# Editing a minibinder against a toxin-activating lysine-acyltransferase

How does a small protein grip a surface where charged arginines sit among greasy side chains? Burying nonpolar groups is favorable, but burying a charge without a partner is costly. That is the problem posed by this site on a toxin-activating lysine-acyltransferase from Pseudomonadota.

Target sequence: MNQKQLLDLGRISWLWQNSELHKEWQVGAMSRYVLPAVASNQYLIIEHEGTPVAYCSWALFDEQAESEYVVDPASLSPQRWNCGERLWFIDWISPFNPRFTWMLRAELNNRFPGYLARAMRVKKTTDKARIASFSGKGLSREESHALRRQYFADMVEGVQEVQQAGADINVHTISG

Starting binder, 67 residues with two helices: DDEDADDAFFSAGAEYYDSYFELFLKFLKETGGDKDAVKQFVKLLLKQMDAYAENGDDLDVDLDLDE

The two are predicted to dock like this:
């Protein structure tokens, strides 16, 4: 790990501690959700007046990795972070001001204009699975719908295969 | 149904919540994964997604309660 990567880990840790969702996660959870992104350069940090204010990390899944992640986000392994073309935001932290969320969105649109990105939404007290999507600026409404439809059908198939194998389905949490 | 500050900021960046997948998971749990029942329910959800795309906008999907 080089000096820039270590500095960025400090910036990410600062944001984790300022996030109501992340601040009580164990530091060991960073090995699953942060270190692979930093090692592969699949993250973005927004700074405002010299201070880190927002962070996003992403994975590029194939269909199988996507299904495994949706069923059990805690099963995410380093080998899965860049194995396909299905863009998922793994961690998204913007604790201070909605404008920094919009800055993250703008930067990610510049980077991934042809992608329909998804993210697992986590609530502290719910067992419901929620998936948010973010259409890249290069997608038409029709293209976004076609991708949402395809991805829904693929996730349904993947979850049924996991269920037939007897695995527990735990889609409501990314916990440390 | 989410009042957490981080979730409010995250939601401001999101364009769509996939409530269809949430309904699918609930149906799967309640039916024990009966293959024919799941297949028919998924077909219904896909029809609703298509209908919403033709007549709706990019806001969160408001899905009617299924049969």
């Amino acid at each position: 790990m080089n000096q820039k990567q270590l500095l960025d880990l400090g910036r990410i840790s600062w944001l984790w501690q300022n996030s109501e969702l992340h601040k009580e996660w164990q530091v060991g959870a960073m090995s699953r959700y942060v270190l692979p992104a930093v090692a592969s350069n699949q993250y973005l940090i927004i700074e405002h007046e010299g201070t880190p204010v927002a962070y996003c990390s992403w994975a590029l899944f194939d269909e199988q990795a996507e299904s495994e992640y949706v069923v059990d986000p805690a099963s995410l392994s380093p080998q899965r972070w860049n194995c396909g073309e299905r863009l998922w935001f793994i961690d998204w932290i913007s604790p201070f001001n909605p404008r920094f969320t919009w800055m993250l969105r703008a930067e990610l649109n510049n980077r991934f204009p042809g992608y329909l990105a998804r993210a697992m939404r986590v609530k502290k007290t719910t067992d419901k699975a929620r998936i948010a999507s973010f259409s890249g600026k290069g997608l038409s409404r029709e293209e976004s719908h076609a991708l949402r439809r395809q991805y829904f059908a693929d996730m349904v198939e993947g979850v049924q295969e996991v269920q037939q194998a007897g695995a527990d389905i735990n889609v409501h949490t990314i916990s440390g | 149904d989410d009042e957490d500050a981080d979730d409010a900021f995250f939601s401001a960046g999101a364009e769509y919540y996939d409530s269809y997948f949430e309904l699918f998971l609930k149906f799967l749990k309640e039916t024990g994964g009966d293959k024919d029942a799941v297949k028919q329910f998924v077909k219904l959800l896909l029809k609703q997604m298509d209908a919403y795309a033709e007549n709706g906008d990019d806001l969160d999907v408001d899905l009617d309660l299924d049969e």

Every structure and outcome here is computed, and none is measured in a lab. All edits are to the binder, and the starting design serves as the current lead until a variant beats it.

## Val38 to Phe and Leu45 to Lys

Problem: In helix 2, Val38 grazes target Gln160 and Leu45 rests against target Phe152. Is predicted binding worse or better with Phe38 and Lys45?

Solution: Far worse, and no reliable pose emerges. A charge beside an aromatic ring may be costly, or the new phenylalanine may crowd its neighbors; this variant cannot separate the two.

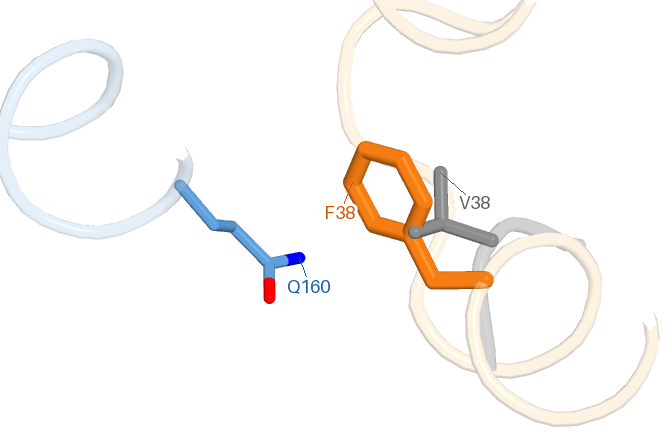
Val38 to Phe near Gln160, with the old side chain gray, the new one orange and the target's residues blue. The close-ups each come from a single predicted structure, whose polar contacts are dashed; a bond that most other predictions lack is treated as absent in the text.

## Ala14 to Trp and Leu46 to Ser

Problem: Ala14, in helix 1, touches target Phe134, while Leu46, in helix 2, lies against target Arg149 and Phe152. Would you expect Trp14 with Ser46 to enhance affinity, reduce it or leave it alone?

Solution: Predicted affinity falls sharply, leaving the binder's placement uncertain. Tryptophan may be too bulky, serine too small and polar, or both.

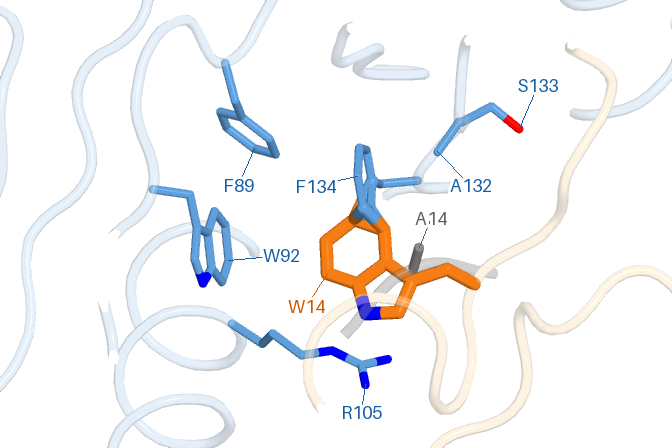
Ala14 to Trp, with target Phe89, Trp92, Arg105 and Phe134.

## Phe21 to Ile

Problem: Phe21, in helix 1, contacts target Val70, Ile131, Phe152, Met155 and Val159. If we introduce isoleucine, does predicted binding go down?

Solution: No, it holds about steady, and the lead stays. Ile21 keeps Ile131, Phe152 and Met155, so a smaller hydrophobic side chain seems sufficient. New hydrogen bonds from binder Tyr16 and Glu22 may also compensate.

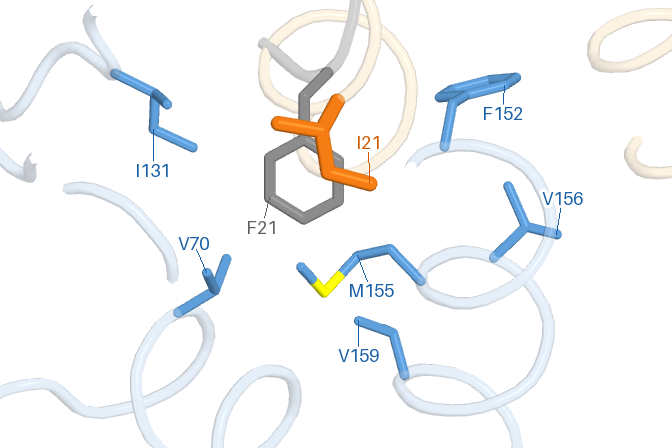
Phe21 to Ile among target Val70, Ile131, Phe152, Met155 and Val159.

## Leu25 to Ala

Problem: One turn along, Leu25 touches target Val171. Does the Ala25 variant outperform the current lead in predicted binding?

Solution: No, it underperforms, and its pose is uncertain. A methyl group probably cannot fill the nonpolar space that leucine occupies.

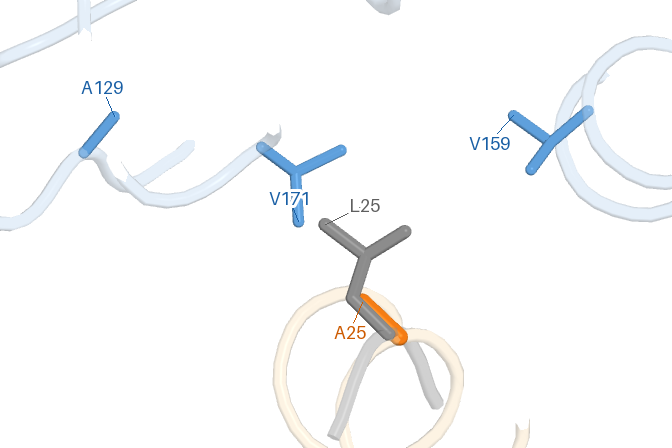
Leu25 to Ala, with target Ala129, Val159 and Val171.

## Leu28 to Phe

Problem: Late in helix 1, Leu28 leans on target Gln163. Is the Phe28 variant predicted to hold onto the target as well as before?

Solution: Yes, and even better, so it becomes the current lead. The ring reaches target Val159 and Gln160 as well as Gln163, and binder Leu25 now meets Val159. Covering more of this target helix is the likely benefit.

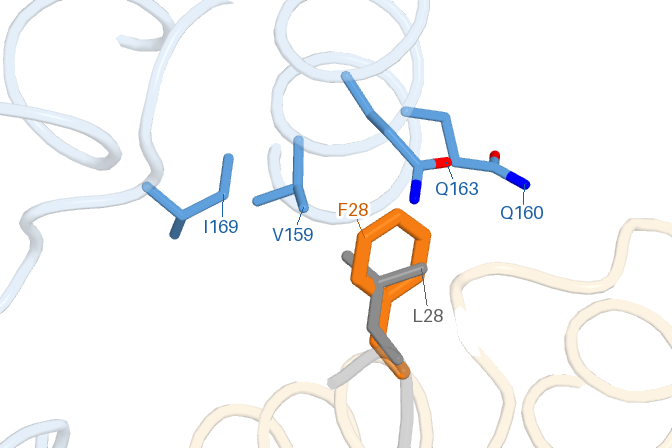
Leu28 to Phe beside target Val159, Gln160, Gln163 and Ile169.

## Asp6 to Arg and Glu15 to Val

Problem: In helix 1, Asp6 brushes target Leu21, and Glu15 shares a backbone hydrogen bond with target Ser133. Is modelled binding worse or better with Arg6 and Val15?

Solution: Worse, so both edits are dropped. The binder shifts, setting Arg6 against target Leu21 and Val15 against target Phe134. Losing the backbone bond, or two acids near an arginine-rich surface, may outweigh that packing.

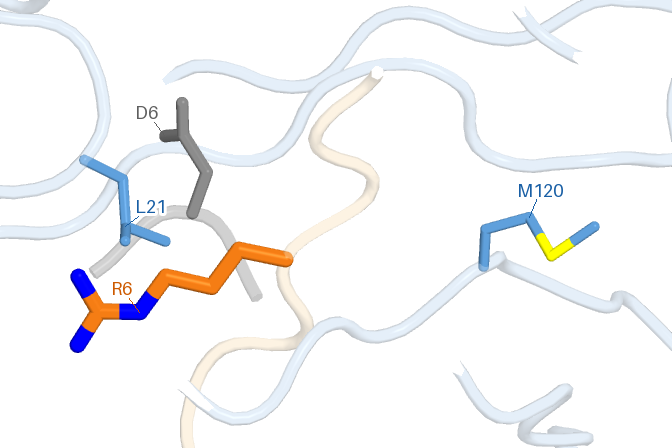
Asp6 to Arg near target Leu21 and Met120, with the old binder laid onto the new pose.

## Tyr16 to Phe and Glu22 to Asp

Problem: Also in helix 1, Tyr16 lies against target Arg148, while Glu22 has no lasting partner. Is the pairing of Phe16 and Asp22 predicted to be affinity-enhancing, affinity-reducing or neutral?

Solution: Affinity-enhancing, and both edits join the lead. Neither new residue touches the target steadily, so the effect may be indirect: binder Asp18 gains a salt bridge to target Arg148, and the backbone of binder Phe9 hydrogen-bonds to target Arg105.

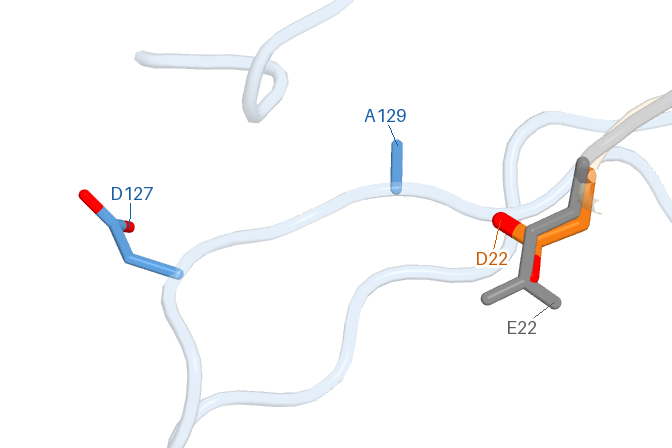
Glu22 to Asp, with target Asp127 and Ala129.

## Ala53 to Tyr

Problem: Ala53, in helix 2, touches target His145 and hydrogen-bonds through its backbone to target Arg141. If we introduce tyrosine, does predicted binding drop?

Solution: No, it goes up, and Tyr53 is carried forward. It keeps the backbone bond and spreads over Arg141, Glu142 and His145. A flat ring with a polar tip plausibly suits this charged patch, covering side-chain carbons while tolerating water.

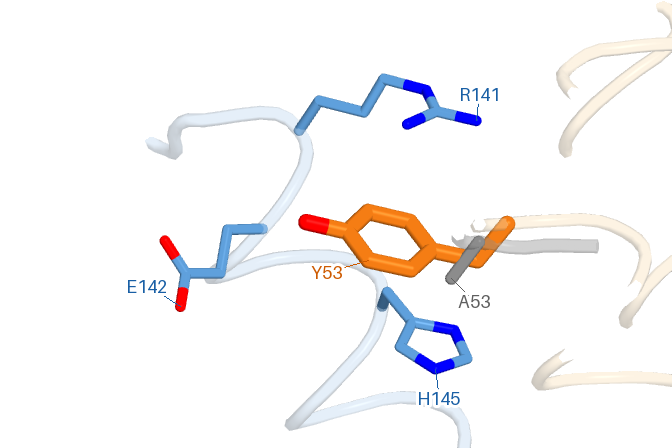
Ala53 to Tyr against target Arg141, Glu142 and His145.

## Phe24 to Ile

Problem: Phe24, in helix 1, sits on target Phe152, Val156 and Val159. Is the Ile24 variant predicted to outperform the current lead?

Solution: No, it falls far short and yields no dependable pose. The swap tolerated at position 21 is costly here, perhaps because a short, branched side chain cannot span the same patch.

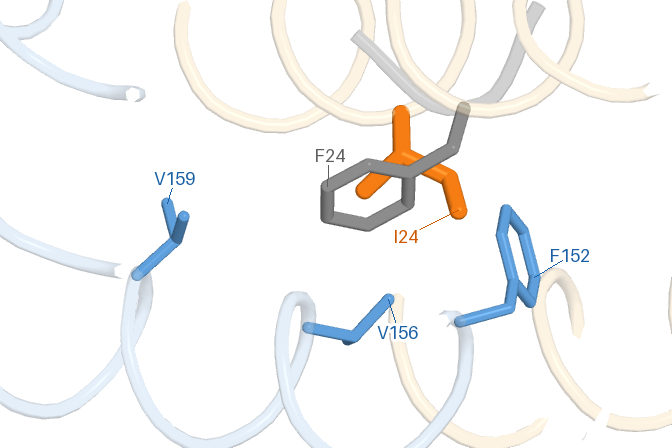
Phe24 to Ile, with target Phe152, Val156 and Val159.

## Gly32 to Ser

Problem: Gly32, in the loop between the helices, just reaches target Gln163. Does the Ser32 variant hold on as well in the prediction?

Solution: No, it holds on less well. Ser32 has no steady target contact and the pose moves. The contacts explain little, but the turn may need backbone angles that glycine adopts more easily.

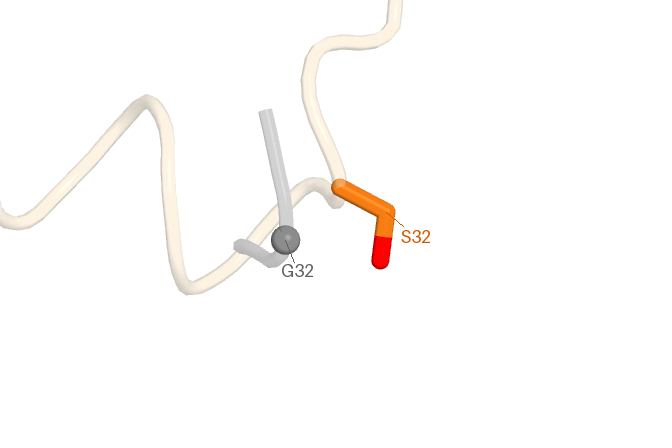
Gly32 to Ser, with no target residue close enough to be drawn.

## Phe10 to Thr

Problem: Early in helix 1, Phe10 nestles against target Arg121, Ala132 and Phe134. Is predicted binding worse or better with threonine?

Solution: Much worse. Thr10 makes no lasting contact, and the binder repositions. The ring probably anchors this end of the helix on the target's strands, a job that small, polar threonine cannot do.

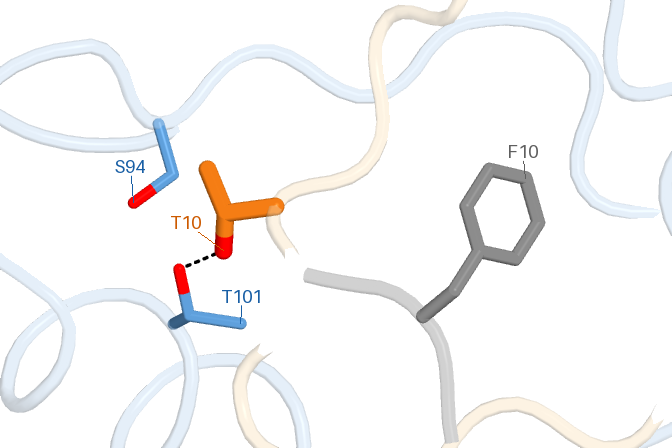
Phe10 to Thr near target Ser94 and Thr101, with the old binder laid onto the new pose.

## Phe28 to Asp

Problem: In the current lead, Phe28 covers target Val159, Gln160, Gln163 and Ile169. How would you categorise aspartate's predicted effect: affinity-enhancing, affinity-reducing or neutral?

Solution: Strongly affinity-reducing. The pose shifts, and Asp28 retains only Gln160, to which it hydrogen-bonds. That bond probably cannot repay the cost of bringing a charge to a partly nonpolar patch.

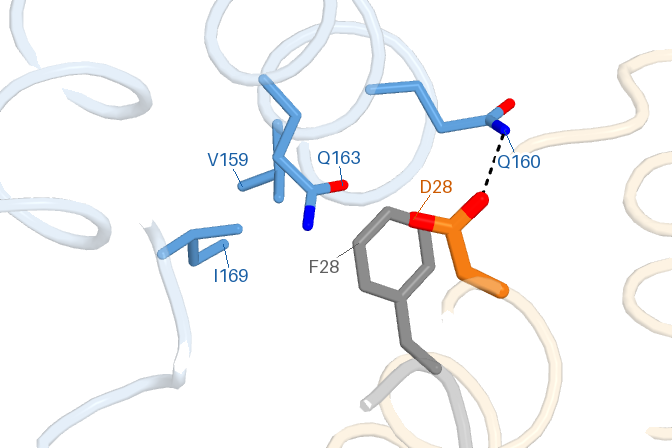
Phe28 to Asp beside target Val159, Gln160, Gln163 and Ile169.

## Asp50 to Gln

Problem: Asp50, in helix 2, forms a salt bridge with target Arg149 and a hydrogen bond with target His145. If we introduce glutamine, does computed binding go down?

Solution: Yes, it drops steeply. Gln50 keeps the bond to His145 but loses Arg149, and the binder shifts. A neutral amide cannot form a salt bridge, so the charge appears to matter.

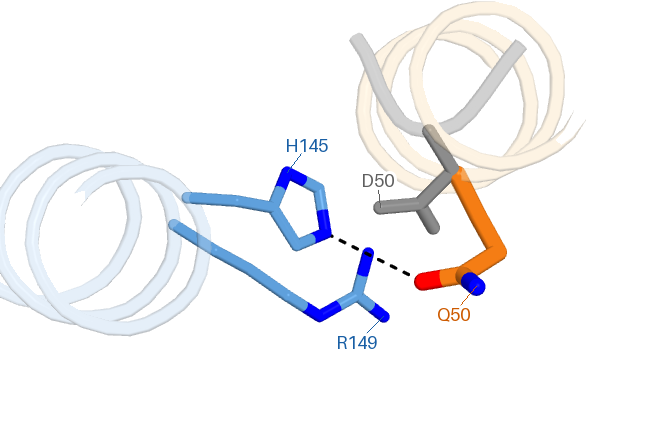
Asp50 to Gln, with target His145 and Arg149.

## Asp2 to Lys and Ser19 to Arg

Problem: Asp2, in the binder's opening loop, has no steady partner, and binder Ser19, in helix 1, skims target Arg130. Is the variant with Lys2 and Arg19 predicted to outperform the current lead?

Solution: Yes, it outperforms and takes over as lead. In a shifted pose, Lys2 rests on target Glu20, and binder Asp4 settles against target Ser19 and Glu20. Arg19 has no lasting contact. Reversing a charge near Glu20 may help the loop dock, though neither edit is tested alone.

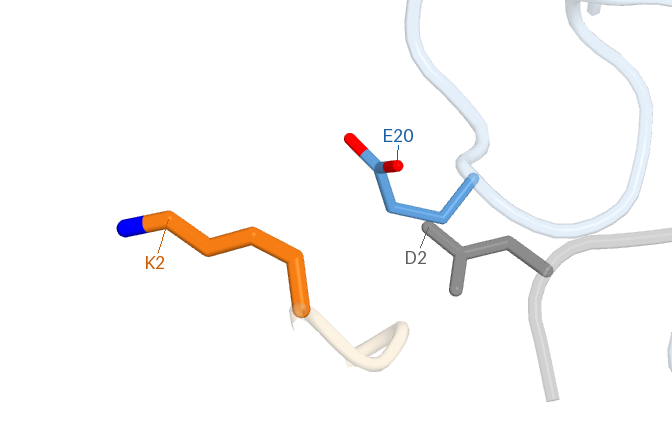
Asp2 to Lys near target Glu20, with the old binder laid onto the new pose.

## Asp7 to Glu and Phe28 to Ser

Problem: Asp7, in helix 1, lightly touches target Arg121, while Phe28 still covers target Val159, Gln160, Gln163 and Ile169. With Glu7 and Ser28, is the binder predicted to hold on as well as before?

Solution: Yes, about as well, so the lead stays. Glu7 has no steady partner and Ser28 only grazes the two glutamines, but new hydrogen bonds from binder Glu3 and Asp6 may compensate. The ring seems helpful without being essential, which suggests that aspartate's penalty owes much to its charge.

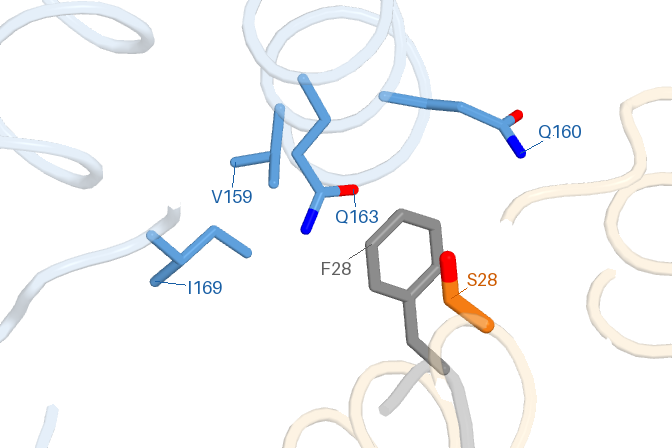
Phe28 to Ser beside target Val159, Gln160, Gln163 and Ile169.

## Asp4 to Glu and Gly13 to Ser

Problem: Asp4, in the opening loop, hydrogen-bonds to target Ser19 and the backbone of target Glu20 and Leu21, and touches target Pro95. Gly13, in helix 1, pairs its backbone with that of target Ser133. Is predicted binding worse or better with Glu4 and Ser13?

Solution: Far worse. The binder moves, Glu4 loses those contacts, and Ser13 only brushes target residues such as Trp92 and Phe134. The longer acid may overshoot its partners, or serine may crowd a close backbone approach.

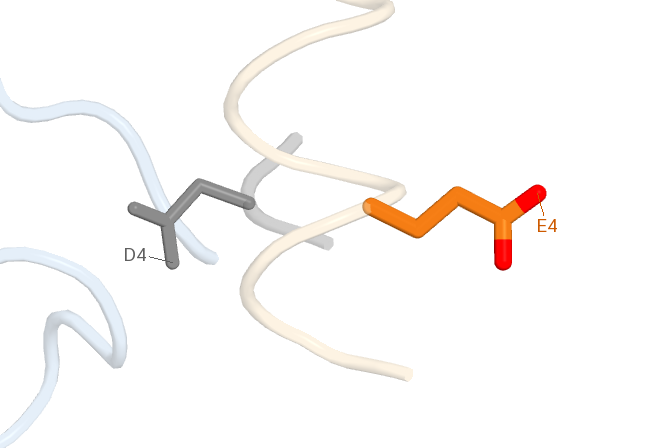
Asp4 to Glu, with the old binder laid onto the new pose and no target residue close enough to be drawn.

## What this target wants from a binder

The best design carries Asp2 to Lys, Tyr16 to Phe, Ser19 to Arg, Glu22 to Asp, Leu28 to Phe and Ala53 to Tyr. It is predicted to bind far better than the start, with a confidently modelled interface.

Final sequence: DKEDADDAFFSAGAEFYDRYFDLFLKFFKETGGDKDAVKQFVKLLLKQMDAYYENGDDLDVDLDLDE

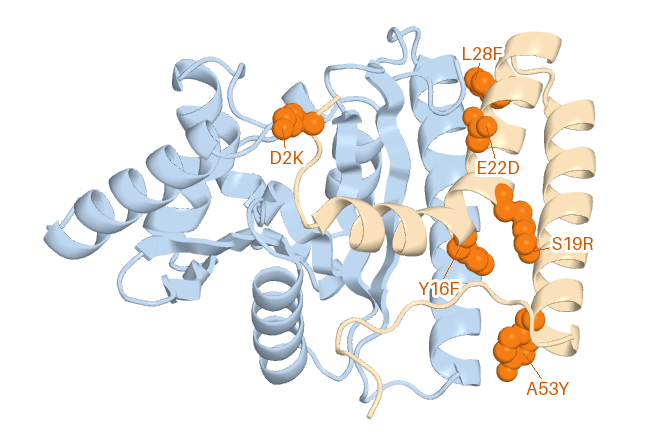
The whole final complex, with the target pale blue, the binder pale orange and side chains that differ from the start as orange spheres.

The predictions favor a hydrophobic binder face along target Phe152, Val156 and Val159, with a ring at position 24, leucine's reach at 25, and phenylalanine or isoleucine at 21. Phenylalanine helps at 28. Leu45 and Leu46 adjoin the same patch, though they are tested only in paired edits. A second anchor is binder Phe10, against target Arg121 and Phe134.

At the polar edge, they favor an acid at binder position 50, facing target Arg149, and tyrosine at 53, over target Arg141 and His145. Binder Gly32 is worth keeping and, on weaker evidence, so are Asp4 and Gly13. They disfavor shrinking positions 10, 24 or 25, placing an acid at 28, and removing the charge at 50.